# Shaping a minibinder against a peptidyl-prolyl cis-trans isomerase

The starting design is a 76-residue helical minibinder that rests its second and third helices and its tail against the target, a peptidyl-prolyl cis-trans isomerase.

Target sequence: MSDANDEVAVFETDAGRMVAEFWPDVAPKTVENFKKLAGEGFYDGTAFHRVVKNFMIQGGDPLTKDPEEEHRWGTGDPGYKIDAEFNDREHVRGVLSMARASDPDSAGSQFFICLDVAGFLDGQYTGFGQLIDGDDTLGKIGDCETNHGGGGEKSRPVERQGVNSISIVPRAEAGVE

Starting design: SRIEELIERLHTIIEFYFEDDDEKARQAIQFLDNFLERLMERNRGDSEEEIVDAIEREEYIILSFIFSLFGNDDDR

The predicted pose of the binder on its target:
């Protein structure tokens, strides 16, 4: 049985590779849910559908696997919600945190990775991990060209920012140097 | 105080934006107030002017985020 503190997430994306460690001490149910979804292949073939320059990149919506569903991207979930696990970790570049609707207890599968400090989220969003490798990949995704996507926010990548897979592996196997 | 006046101005802006929905206005104000409490706690010991400046630097981004978060029912 693997030690939960010894596992990391390996993102294989169209832009390259990223590796994230988790914070199960402050967000145990959130980390457990993310690992479960990743291990089931739930995130494989999704995309970062929302990229807000100098703020964050957001993905984990299963609807993004289907380009024909683009009008619904941002509304997908895994069929359930999880409760918030607000904590004292700050939202800084590379932090992983759960997307949600206005209800604090509405997170499901969607998550974001911060491109910069976002202190207005602290204590009101569940930060659950951080990148330990692939900052250049994060930057490539974060710098992609975007349009308004039929909404008011300029955040829809013009070119798909695909997530080919998210794998949960022991830290020693992640190849982080 | 200048901090109290700034906070009341921000509350008024939110109340105007959500004037047709008192519950959304209340939730949005609570979100703002939670952020401001954390900001002021992290800046314990700073002058009133320094705290006002810190709030004002974040003001536009925070209001924009709040309007987006509480103005969309289904989007995450």
């Amino acid at each position: 049985m693997s030690d939960a503190n010894d596992e990391v997430a390996v993102f294989e994306t169209d832009a390259g590779r990223m590796v994230a460690e988790f914070w199960p001490d402050v967000a145990p149910k959130t980390v457990e849910n993310f690992k479960k979804l990743a291990g089931e292949g739930f995130y494989d073939g999704t995309a970062f559908h929302r990229v807000v320059k100098n703020f964050m990149i957001q993905g984990g919506d299963p609807l993004t696997k289907d380009p024909e569903e683009e009008h619904r991207w941002g509304t997908g979930d895994p069929g359930y919600k999880i409760d918030a696990e607000f904590n004292d970790r700050e939202h800084v570049r590379g932090v992983l945190s759960m997307a949600r609707a206005s209800d604090p207890d509405s997170a499901g599968s969607q998550f974001f990775i911060c491109l910069d400090v976002a202190g207005f989220l602290d204590g009101q969003y569940t930060g659950f991990g951080q990148l330990i490798d692939g900052d250049d990949t994060l930057g490539k995704i974060g710098d992609c060209e975007t349009n308004h996507g039929g909404g008011g926010e300029k955040s829809r990548p013009v070119e798909r920012q695909g997530v080919n897979s998210i794998s949960i592996v022991p830290r020693a196997e992640a190849g982080v140097e | 105080s200048r901090i109290e006046e700034l906070i009341e101005r921000l509350h008024t802006i939110i109340e105007f934006y959500f004037e047709d929905d008192d519950e959304k206005a209340r939730q949005a104000i609570q979100f703002l107030d939670n952020f401001l409490e954390r900001l002021m706690e992290r800046n314990r010991g700073d002058s009133e002017e320094e705290i006002v400046d810190a709030i004002e630097r974040e003001e536009y981004i925070i209001l924009s985020f709040i309007f987006s978060l509480f103005g969309n029912d289904d989007d995450r």

From helix 2, the binder's Phe31 and Asn34 meet target Gln124, Phe35 lies against Gly119 and Phe120, and Arg38 and Arg42 pair with acidic loop residues. From helix 3, Ile61, Ile62 and Phe65 gather around target Phe120. The tail's Arg76 forms a salt bridge with target Asp77.

Nothing here is measured: all structures and effects on binding are a model's predictions. Each trial makes swaps in the binder and is compared with the parent sequence, the best design up to that point.

## The helices and the acidic rim

Problem: What does I61L+D75A do to helix 3 and the tail?

Solution: Predicted binding is about unchanged, so the parent sequence stays. Leu61 covers target Phe120 as Ile61 does, a like-for-like hydrophobic exchange. Ala75 only grazes the target, where Asp75 rests on Gly74.

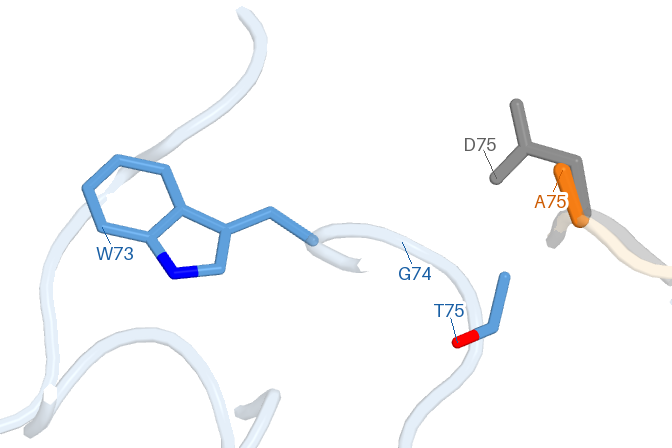
D75A beside target Trp73, Gly74 and Thr75, with the old side chain gray, the new one orange and the target's residues blue. These views use one predicted model apiece and draw its polar contacts as dashes; the text follows the consensus of the predictions, so the two can differ.

Problem: How does the design respond to R38N+D73Y?

Solution: The predicted loss is large, and the swaps are dropped. The variant has no reliable placement on the target. Arg38 normally forms a salt bridge with target Asp88 and contacts Asp122, whereas Asp73 merely brushes Ala101. A short, neutral asparagine is the likelier cause, though neither swap is tested alone.

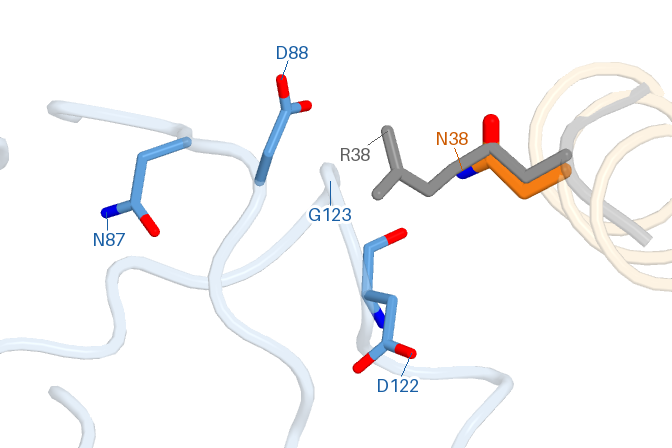
R38N, overlaid on the parent's pose, with target Asp88, Asp122 and Gly123.

Problem: What follows from I13V+R42K+I62A?

Solution: The set is predicted to strengthen binding greatly and becomes the parent sequence. Position 13 makes no lasting target contact either way. Lys42 keeps the salt bridge to target Glu90 but gives up the one to Asp122, and Ala62 still touches Phe120. The binder's Glu58 gains hydrogen bonds to the backbone of target Gly119 and Phe120. A smaller residue at 62 may let helix 3 settle closer, but no single swap can be credited.

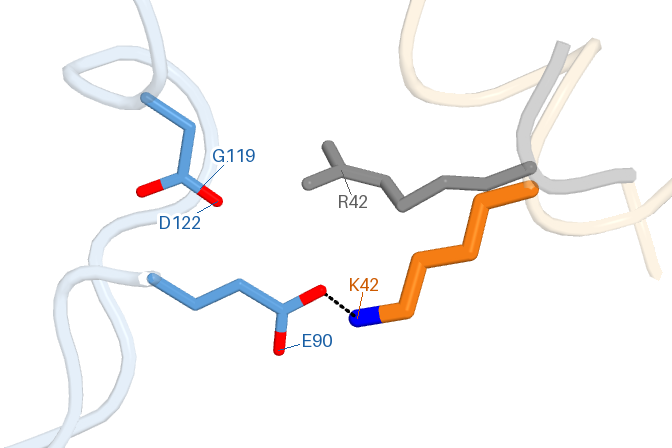
R42K with target Glu90, Gly119 and Asp122.

## The aromatic contacts and their neighbours

Problem: What happens with S68W in helix 3?

Solution: The predicted effect is positive, and Trp68 is carried forward. Serine hardly reaches target Arg50, while tryptophan packs against it. A broad, electron-rich ring suits arginine's flat, positive end, which plausibly explains the gain.

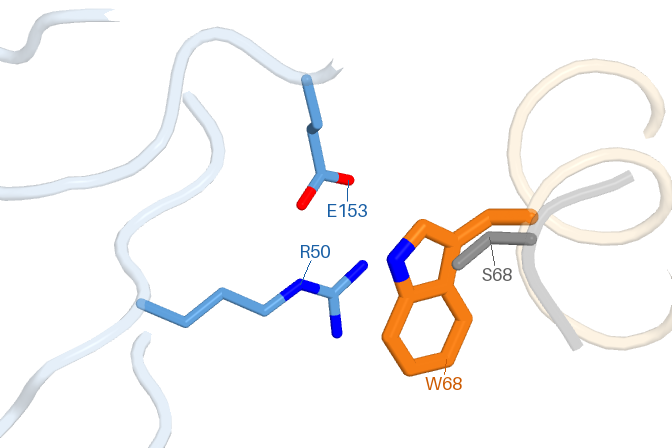
S68W with target Arg50 and Glu153.

Problem: How does F65I fare?

Solution: It is predicted to weaken binding sharply and is set aside. Phe65 nestles among target Phe55, Phe120, Leu121 and Tyr125; with isoleucine, no dependable binding position emerges. This largely aromatic pocket seems to need the reach and flat shape of the phenyl ring as well as its hydrophobicity.

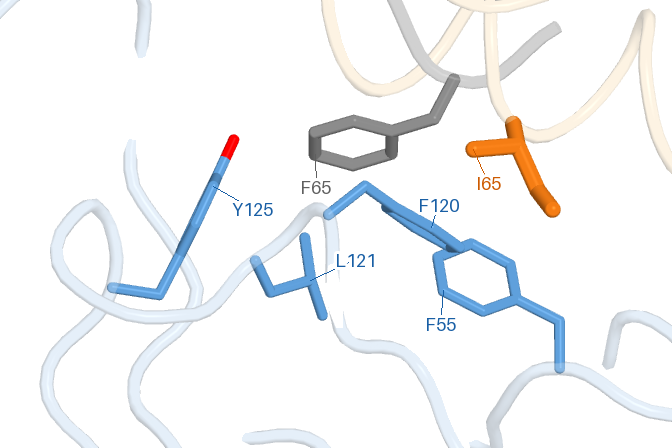
F65I among target Phe55, Phe120, Leu121 and Tyr125.

Problem: What comes of R38L+W68Y?

Solution: A large predicted loss leaves the parent sequence in place. The variant's position on the target is uncertain. Leucine cannot reproduce Arg38's salt bridge to target Asp88, and tyrosine offers target Arg50 a smaller ring than Trp68 does. Either could contribute.

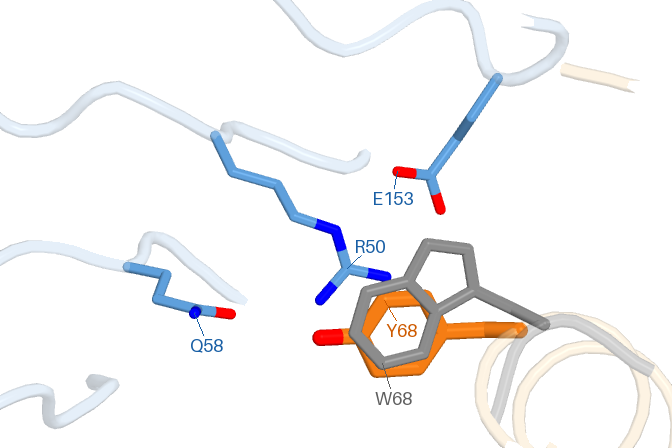
W68Y, overlaid on the parent's pose, with target Arg50, Gln58 and Glu153.

Problem: What is the effect of K42Y+D73E+D75S?

Solution: The predicted effect is strongly negative, so none is kept. The model cannot place this variant with confidence. Tyr42 lacks the charge that pairs Lys42 with target Glu90, while the two tail aspartates only skim the target in the parent. That points tentatively to position 42.

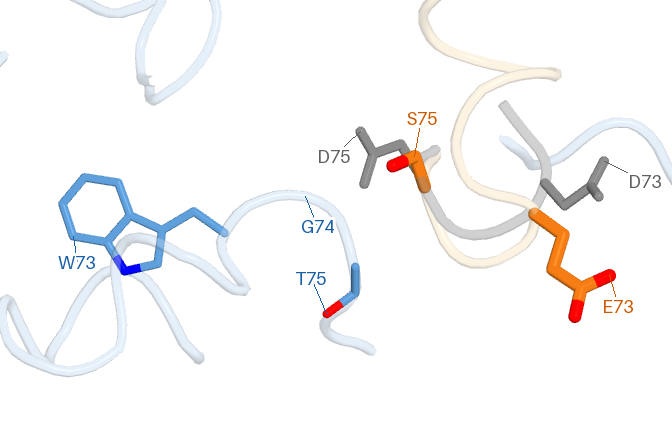
D75S+D73E near target Trp73, Gly74 and Thr75.

Problem: Where does R38Q+E58M+A62V lead?

Solution: It leads to a heavy predicted loss and is discarded. The binder sits differently, with none of these positions in steady contact. Gone are Arg38's salt bridge to target Asp88, Glu58's hydrogen bonds to the target backbone and Ala62's contact with Phe120. Their shares in the loss cannot be separated.

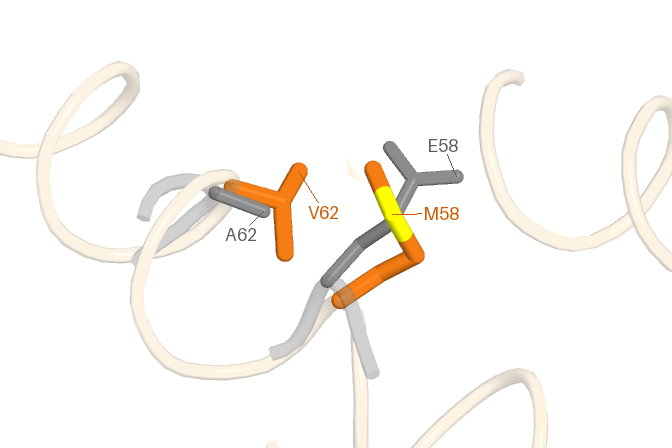
E58M+A62V, with the old binder overlaid on the new pose and no target residue near enough to draw.

Problem: What does F31I do in helix 2?

Solution: Predicted binding weakens greatly, and Phe31 stays. In the parent, its ring lies against target Gln124 and Tyr125, and its backbone hydrogen-bonds to Gln124. The variant finds no trustworthy pose. Isoleucine has the same backbone, so the ring's packing is probably what matters.

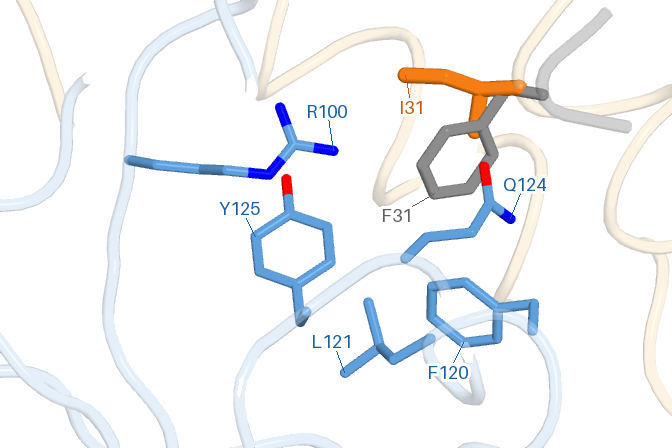
F31I with target Phe120, Leu121, Gln124 and Tyr125.

Problem: How does F31T+I61E+D73L turn out?

Solution: This combination is predicted to weaken binding severely and is not adopted. The binder shifts to another pose, where none of the swapped residues holds a contact. Thr31 lacks the ring that meets target Tyr125, and Glu61 puts a charge where Ile61 covers Phe55 and Phe120. Both look more costly than replacing the peripheral Asp73.

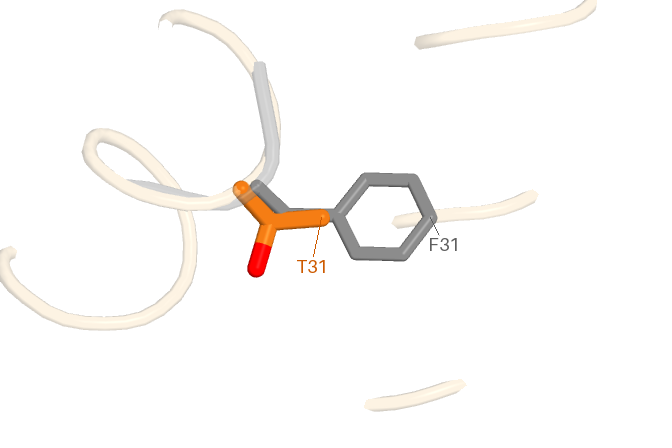
F31T, with the old binder overlaid on the new pose and no target residue within drawing range.

## Around the target's short helix

Problem: What changes with E58N?

Solution: The swap brings a large predicted loss and is rejected. The binder's Glu58 hydrogen-bonds to the backbone of Gly119 and Phe120, at the start of a short target helix, where exposed NH groups typically welcome a carboxylate. Asparagine, shorter and neutral, makes no lasting contact, and Ile61 also loses target Phe55. Reach and charge may both count.

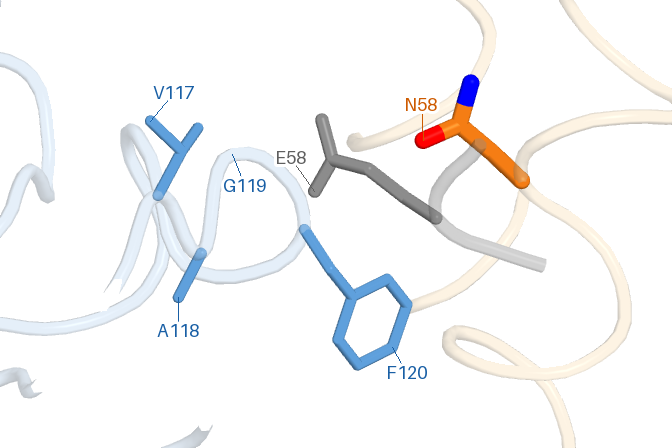
E58N with target Val117, Ala118, Gly119 and Phe120.

Problem: What does F35W+I61L bring?

Solution: It brings a predicted gain, and the pair joins the parent sequence. Trp35 packs against target Phe120, without Phe35's contact to Gly119. Leu61 keeps Phe55 and Phe120, and Trp68 now also reaches target Glu153. The earlier neutral trial containing I61L hints that the larger ring at 35 helps, but F35W is never tried alone.

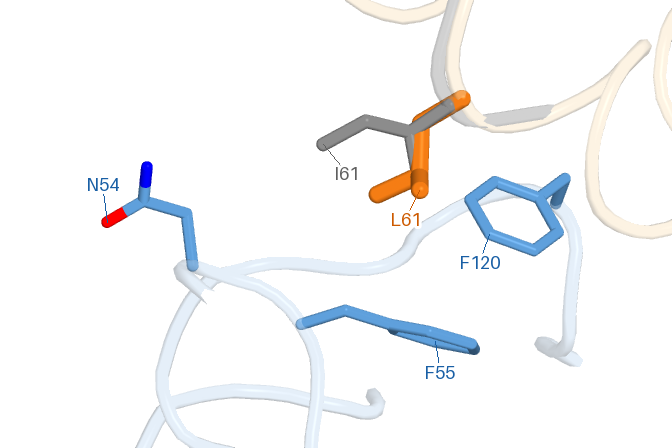
I61L with target Asn54, Phe55 and Phe120.

Problem: How does the interface take A62R?

Solution: The predicted effect is strongly negative, so Ala62 remains. Arg62 still touches target Phe120, but Leu61 loses Phe55 and Phe120, and Glu58 loses its hydrogen bond to Gly119. The long, charged side chain appears to push its neighbours off the target.

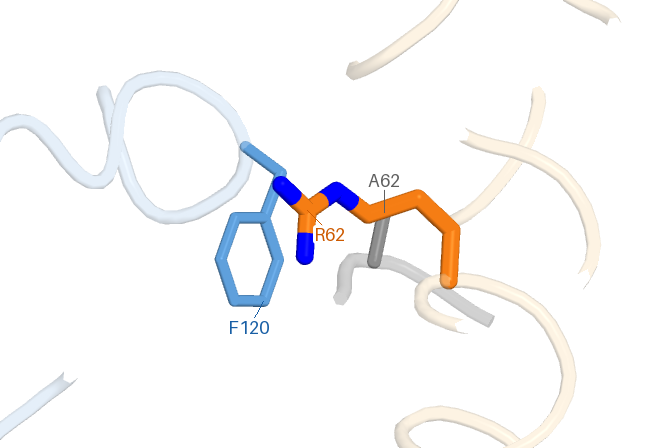
A62R beside target Phe120.

## The tail and helix 3

Problem: What results from I51V+R57K+D75A?

Solution: There is no clear predicted change, and the parent sequence stands. Binder positions 51 and 57 stay out of steady contact before and after these conservative swaps. Ala75, like Asp75, only brushes target Arg100 and Ala101.

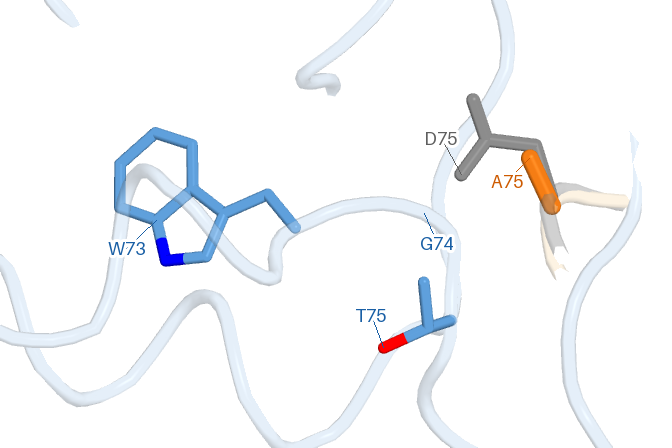
D75A near target Trp73, Gly74 and Thr75.

Problem: What does D75A do alone?

Solution: Its predicted effect is neutral, and it is not retained. The light contacts with target Trp73, Gly74 and Thr75 disappear. Elsewhere, Phe31 picks up target Phe120 while Trp68 lets go of Glu153. The carboxylate at 75 apparently contributes little.

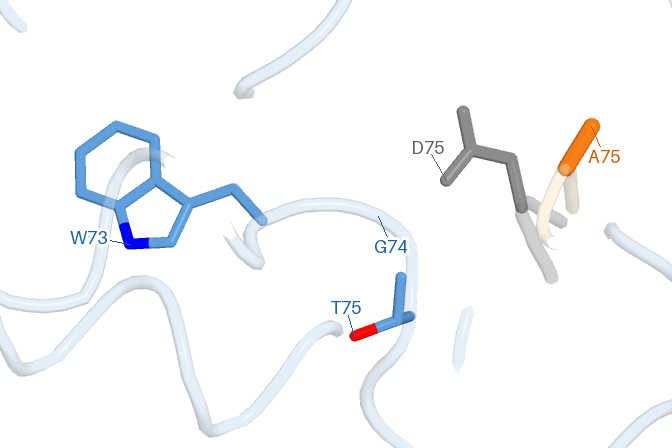
D75A on its own, with target Trp73, Gly74 and Thr75.

Problem: What is the outcome of L61D+L69V+D75Y?

Solution: The predicted loss is large, and the parent sequence is kept. Asp61 loses target Phe55 and sets a charge against Phe120, while the shorter Val69 gives up Leu69's packing on Ala101 and Ser102. Tyr75 contacts the target extensively, but takes over the hydrogen bonds Arg76 makes to Gln58 and Gly74. Arg76 loses its salt bridge to target Asp77 and moves near the like-charged Arg50. New contacts need not pay for those they displace.

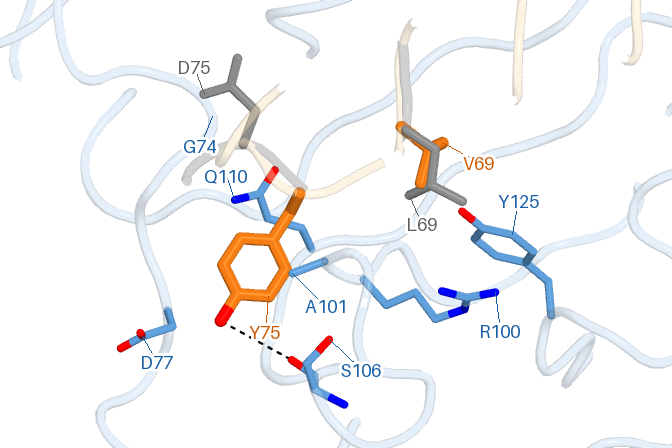
D75Y+L69V with target Gly74, Asp77, Arg100, Ala101 and Tyr125.

Problem: How does E58Q+F65Y+F70K compare?

Solution: It is predicted to weaken binding substantially and is left behind. The binder's Gln58 hydrogen-bonds to the backbone of target Val117 and Gly119 but no longer Phe120. Tyr65 adds a hydrogen bond to target Tyr125 yet loses Leu121. Lys70 drops Phe70's contact with Ser102, and Leu69 also lifts away. Thinner hydrophobic packing and the missing charge at 58 are both plausible causes.

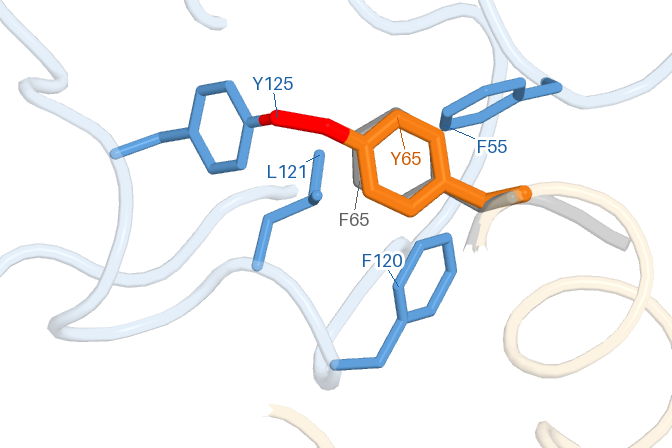
F65Y among target Phe55, Phe120, Leu121 and Tyr125.

## What this target wants

The best design carries I13V+F35W+R42K+I61L+I62A+S68W. Its interface is modelled with confidence, and it is predicted to bind far more strongly than the start.

Final design: SRIEELIERLHTVIEFYFEDDDEKARQAIQFLDNWLERLMEKNRGDSEEEIVDAIEREEYLALSFIFWLFGNDDDR

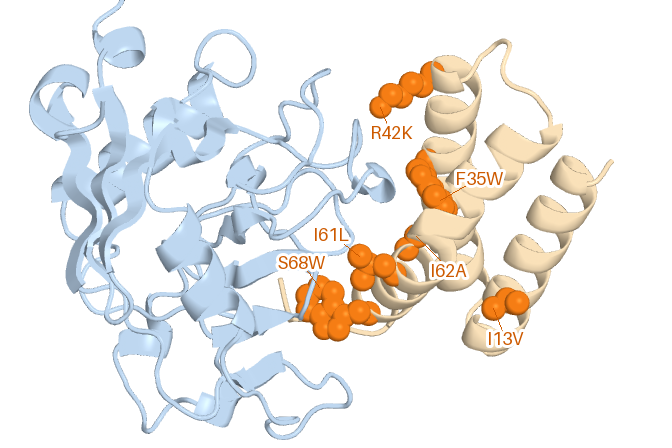
The final complex, with the target pale blue, the binder pale orange and side chains that differ from the start as orange spheres.

The predictions favor a hydrophobic core around target Phe55, Phe120 and Tyr125. On the binder, that means phenylalanine at 31 and 65, a large aromatic at 35, leucine or isoleucine at 61 and a small residue at 62. Tryptophan at 68 suits target Arg50, while Leu69 and Phe70 cover the loop at Ser102.

At the rim, they favor glutamate at 58 for the target's backbone at Gly119 and Phe120. The best design also keeps Arg38, Lys42 and Arg76 facing target Asp88, Glu90 and Asp77, though their individual contributions are not isolated. Position 75 tolerates alanine.

The clearest things to avoid are isoleucine at 31 or 65, asparagine at 58 and arginine at 62, each a large predicted loss alone. Acidic residues at 61 and neutral ones at 38 or 42 also look unfavorable, on evidence from combined swaps only.